Scientist: The target is an SMI1 / KNR4 family protein from Pasteurella: MKEDSMQFKNIEILYDDGVIERSVITDVENIFNINFPKTYIELMLNHNNISLKNNCFVYHDLYRDEEVISEIAFDGFSTKSYESSQDILRQYIYDNTEYGYKHVYSFGSTGEGHFICFDYRDDPKGDEPKICIVIHDEYDEKTGKMRLFPVAENFEAFLDSLKSFDELMEKYS

The starting design is a 78-residue minibinder: MRYTEEEVVGIALERARELIEESSDLDFDEEQANQFVLFAGYQAKRNLADMADPDGTVSAEEAEEILDEALRAAARPR

Where does it sit?

Colleague: Its second helix lies across the target's helical residues D27, N30, I31, L89, Y92 and I93, and reaches a loop around S78 to S81. All the structures and binding effects here are computed, not measured.

Scientist: What does Q32E+L38H do? Binder Q32 has no stable contact, while L38 rests against target N30 and I31.

Colleague: Predicted binding is improved, and this mutant becomes the incumbent, the design that further replacements build on. H38 keeps both neighbours, and E32 finds no lasting partner. Binder N34 gains hydrogen bonds to the backbone of target N30 and I31. Binder Q35 trades its hydrogen bond to I31 for packing, while F36 and Y42 lose hydrogen bonds. Neither replacement can be credited alone.

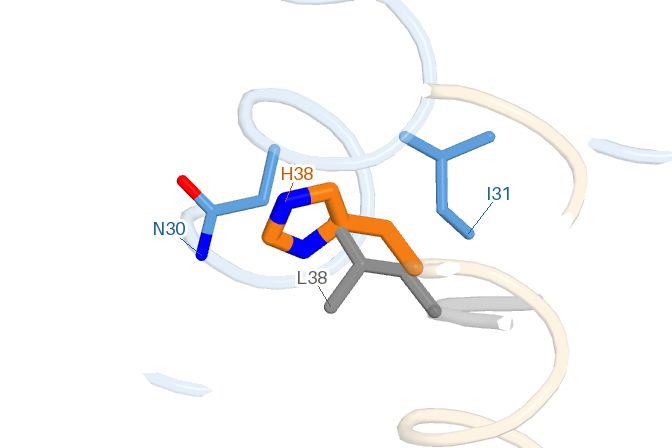
L38H beside target N30 and I31, with the old side chain gray, the new one orange and target residues blue. Only one of the repeated predictions is pictured each time, with dashes for its possible hydrogen bonds; a bond that most other predictions lack is treated as absent in the text.

Scientist: And F39A+R78N? Binder F39 lies against target Y92 and I93, and R78, at the binder's tail, touches Y92 and hydrogen-bonds to its backbone.

Colleague: The pair is predicted to bind far worse, and no reliable arrangement of the complex emerges. Removing a large ring from a hydrophobic patch is a plausible cause, but the tail changes too.

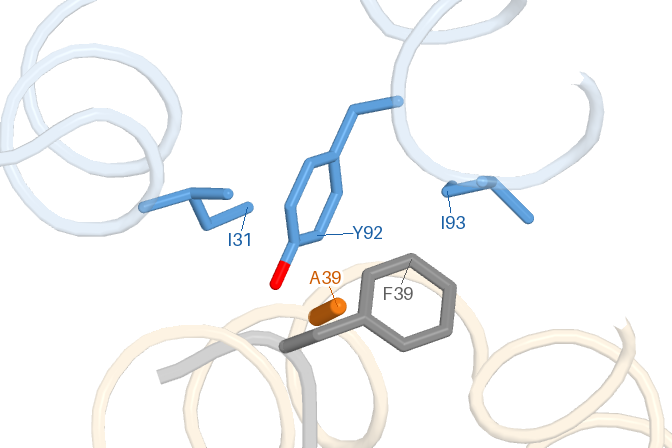
F39A with target I31, Y92 and I93.

Scientist: What about R78Q alone, changing just that tail partner of target Y92?

Colleague: Predicted binding is reduced. Glutamine settles against target I93, giving up both the packing and the hydrogen bond with Y92. Arginine's longer reach probably suits this spot.

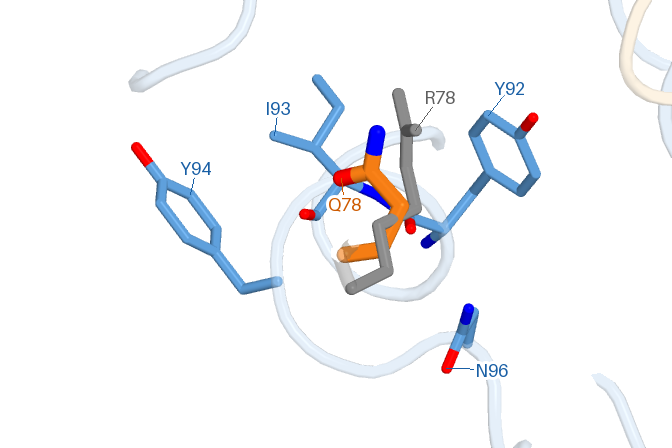
R78Q near target Y92, I93, Y94 and N96.

Scientist: Binder N34 hydrogen-bonds to the backbone of target N30 and I31. How does N34G fare?

Colleague: It is predicted to be harmful. Glycine holds no steady contact, and binder Q35 loses its packing against target I31. The missing hydrogen bonds likely matter, and glycine may also loosen the helix.

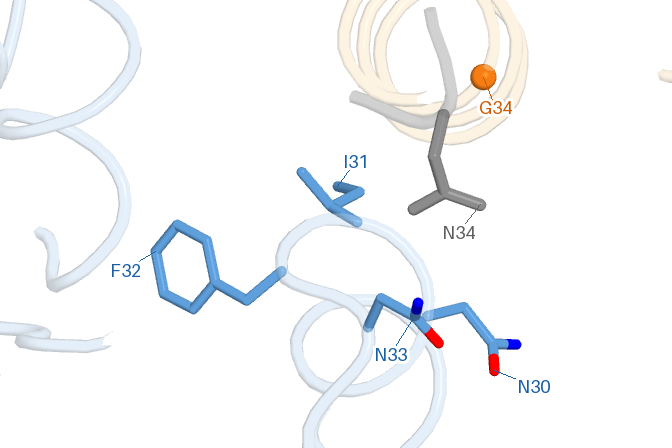
N34G alongside target N30, I31, F32 and N33.

Scientist: Next door, binder Q35 sits against target I31 and Y92. What happens with Q35M?

Colleague: This is predicted to boost binding, and it joins the incumbent. Methionine keeps both contacts and adds target F32. A flexible, nonpolar side chain seems to match these aliphatic and aromatic neighbours better than an amide does.

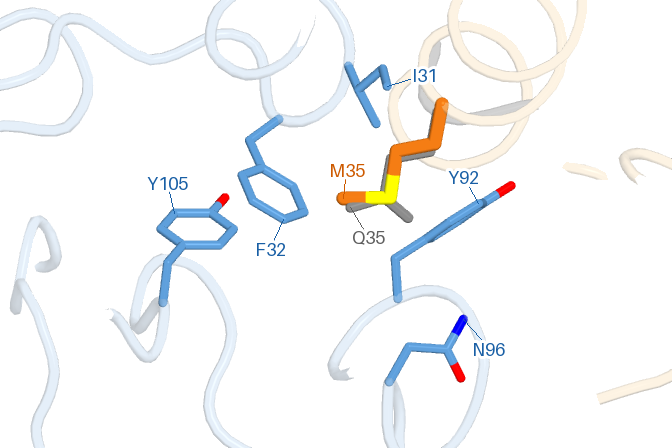
Q35M among target I31, F32, Y92, N96 and Y105.

Scientist: Binder Y42 nestles against target D27, I31 and L89. What does Y42E do?

Colleague: Predicted binding is sharply reduced, and the binder cannot be placed with confidence. Glutamate presumably sacrifices the ring's packing while bringing a negative charge near target D27 and D87.

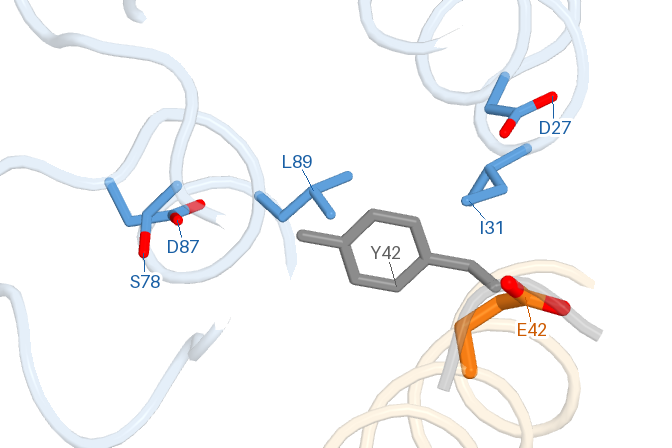
Y42E with target D27, I31, S78, D87 and L89.

Scientist: And K45E? The binder's lysine forms a salt bridge with target D27 and a hydrogen bond with S23.

Colleague: That mutant is predicted to bind much worse, with no trustworthy pose from which to read contacts. Reversing the charge likely turns attraction to target D27 into repulsion.

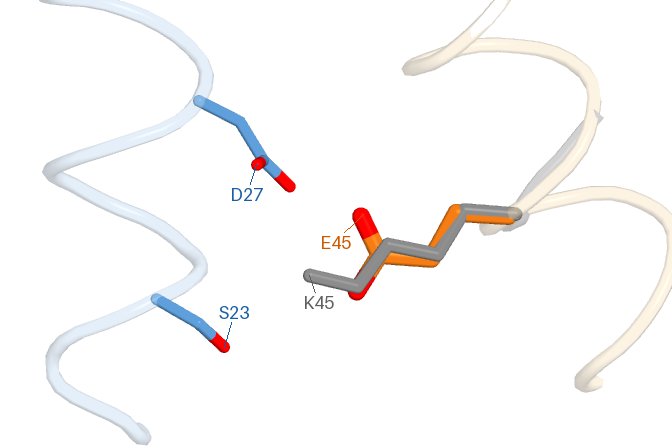
K45E laid onto the earlier design's pose, beside target S23 and D27.

Scientist: How about Y42R, replacing the ring that meets target D27, I31 and L89?

Colleague: It is predicted to be very harmful, and its placement is uncertain. With both charges faring poorly here, the position probably depends on tyrosine's broad, uncharged ring.

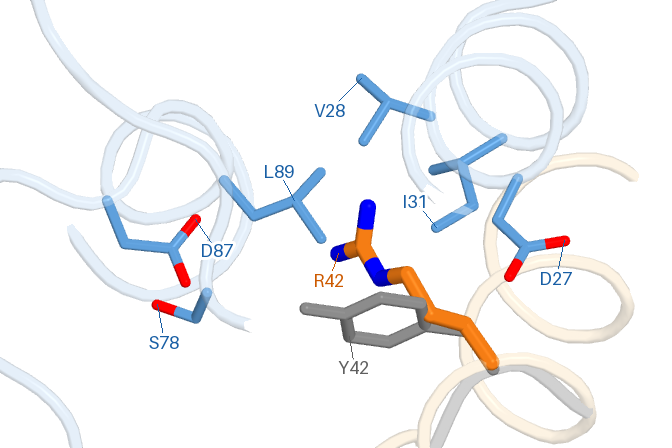
Y42R laid onto the earlier design's pose, among target D27, I31, D87 and L89.

Scientist: Binder H38 leans on target N30 and I31. What comes of H38N?

Colleague: Predicted binding is greatly reduced. Yet asparagine retains both contacts and adds a hydrogen bond to the backbone of target N30, while binder R78 loses its hydrogen bond to target Y92. A smaller side chain may cover the surface less well than histidine or leucine, but the contacts hardly explain so large a drop.

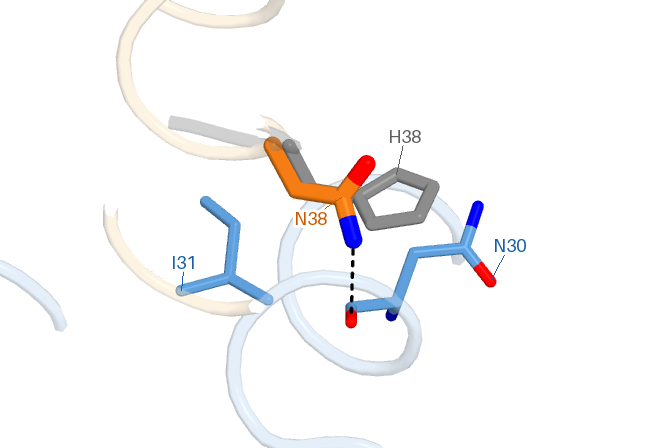
H38N next to target N30 and I31.

Scientist: In the incumbent, binder R46 touches target S78 and K80 and hydrogen-bonds to the K80 backbone. What does R46M do?

Colleague: It is predicted to be helpful, so the incumbent now carries M46. The hydrogen bond goes, but methionine lies along target S78, T79 and K80. The gain may come from a closer fit to the loop, or from removing a positive charge beside the target's lysine.

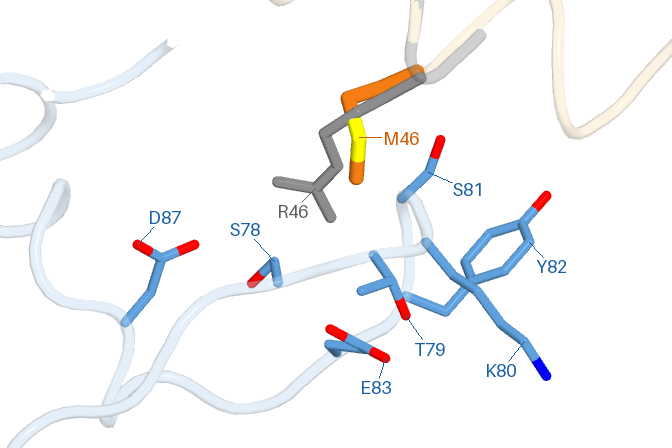
R46M by target S78, T79, K80, S81 and D87.

Scientist: Binder P77, in the tail, has no persistent target contact. What about P77G?

Colleague: The replacement is predicted to diminish binding. Glycine only grazes target Y92 and I93, so contacts say little. Proline's rigidity may help position the neighbouring binder R78.

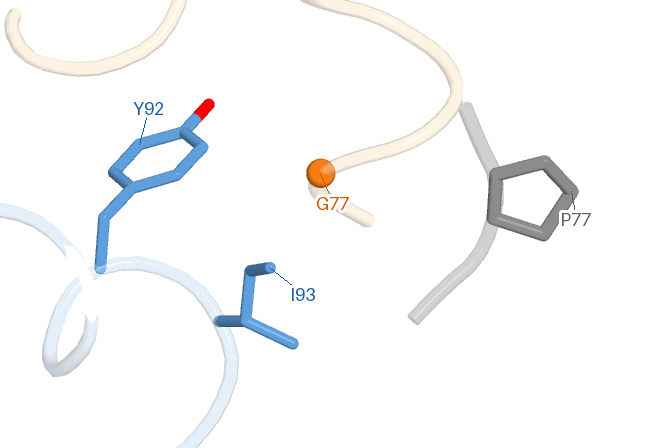
P77G near target Y92 and I93, with the old binder laid onto the new pose.

Scientist: With M46 in place, binder Y42 still meets target D27, I31 and L89. How does Y42R fare in this setting?

Colleague: Again it is predicted to bind far worse. This time arginine is modelled against the same neighbours and adds a salt bridge to target D87. Elsewhere, binder D29 loses a salt bridge to target K102, and binder E31 a hydrogen bond to target Y105. The new charge pair apparently cannot make up for the ring and those distant contacts.

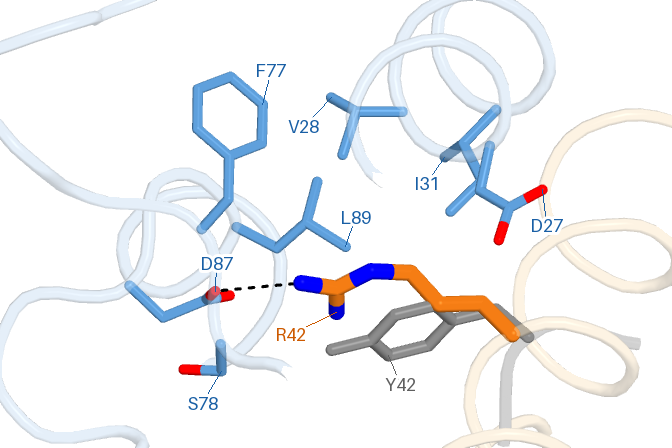
Y42R surrounded by target D27, I31, F77, D87 and L89.

Scientist: Binder N47 just brushes target S81. What is the effect of N47L?

Colleague: Predicted binding is reduced. Leucine's contact with S81 is equally faint, but the links from binder D29 and E31 to target K102 and Y105 disappear. That suggests an indirect shift in how the binder sits, which the local contacts leave unexplained.

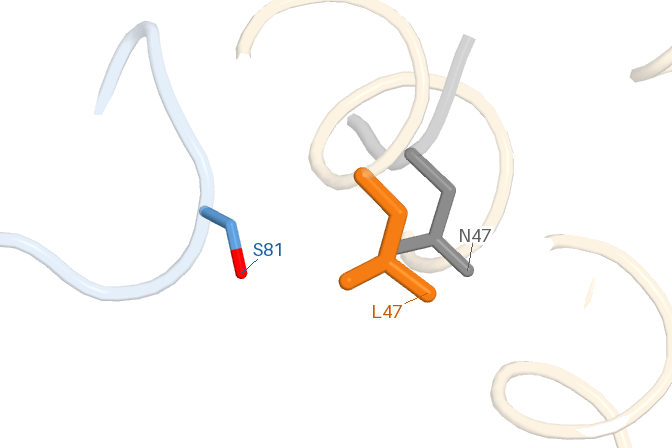
N47L beside target S81.

Scientist: Binder F39 now spans target I31, Y92 and I93. What does F39I give?

Colleague: A mutant predicted to bind worse. Isoleucine keeps target I31 and I93 but misses Y92. Binder Y42 picks up target I93, while binder M35 loses target F32 and binder R78 loses target Y92. Being hydrophobic seems insufficient here, as the shorter, branched side chain cannot cover what the ring does.

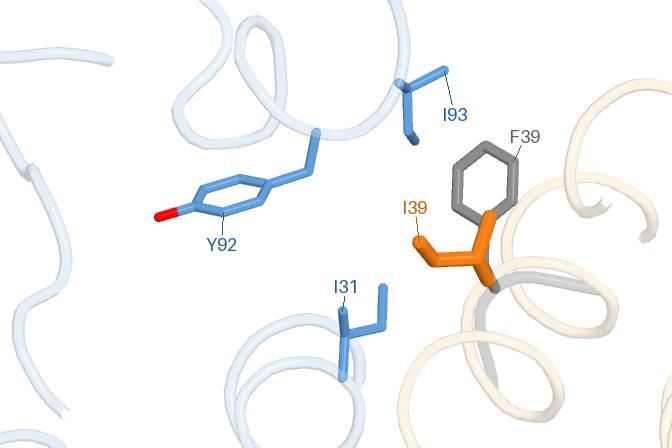
F39I with target I31, Y92 and I93.

Scientist: And F36Y? Binder F36 makes only glancing contact with target Y92.

Colleague: It is predicted to diminish binding. Tyrosine remains at the fringe of target Y92, and binder R78 gains packing against target I93. These contacts offer no clear reason for the loss.

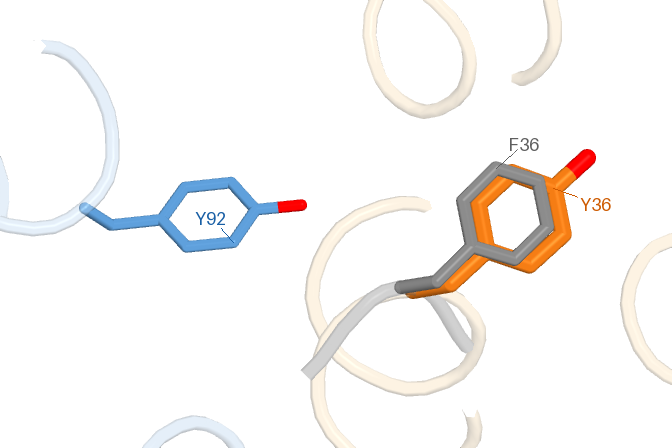
F36Y near target Y92.

Scientist: Which design comes out best overall?

Colleague: The incumbent carrying Q32E+Q35M+L38H+R46M. It is predicted to bind far better than the starting design, with a confidently modelled interface. Its sequence is: MRYTEEEVVGIALERARELIEESSDLDFDEEEANMFVHFAGYQAKMNLADMADPDGTVSAEEAEEILDEALRAAARPR

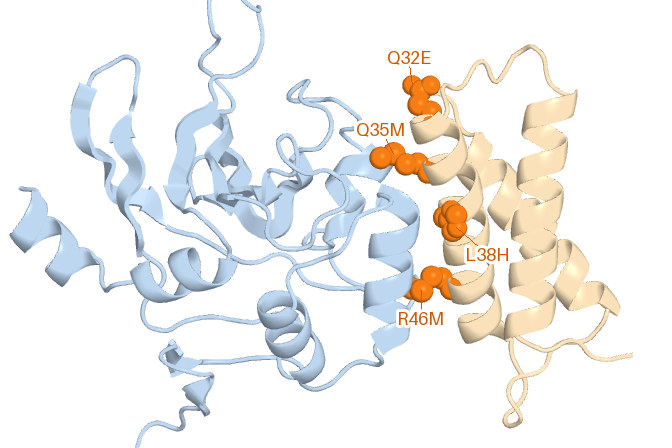
The whole final complex, with the target pale blue, the binder pale orange and side chains that differ from the start as orange spheres.

Scientist: So what does this target want from a binder?

Colleague: The predictions favor a helix with large, uncharged side chains at the centre of its binding face. Aromatic rings suit binder positions 39 and 42, which together cover target I31, L89, Y92 and I93. Methionine suits position 35, reaching target F32, and position 46, along the target's S78 to K80 loop. Histidine at 38 is preferred to asparagine against target N30 and I31.

Around that centre, they favor matched polar partners: binder N34 for the backbone of target N30 and I31, and a positive K45 for target D27. In the final model, the binder's acidic D29 and E31 also pair with target K102, and binder D50 hydrogen-bonds to target S81, though no mutant tests those directly. In the binder's tail, P77 and R78 are worth keeping, with the arginine against target Y92.

The predictions argue against a charge at binder position 42, an acid at 45, smaller side chains at 38 or 39, and glycine at 34 or 77. They also disfavor N47L and F36Y, so even positions that scarcely meet the target need care. An extra hydrogen bond or salt bridge does not by itself improve predicted binding.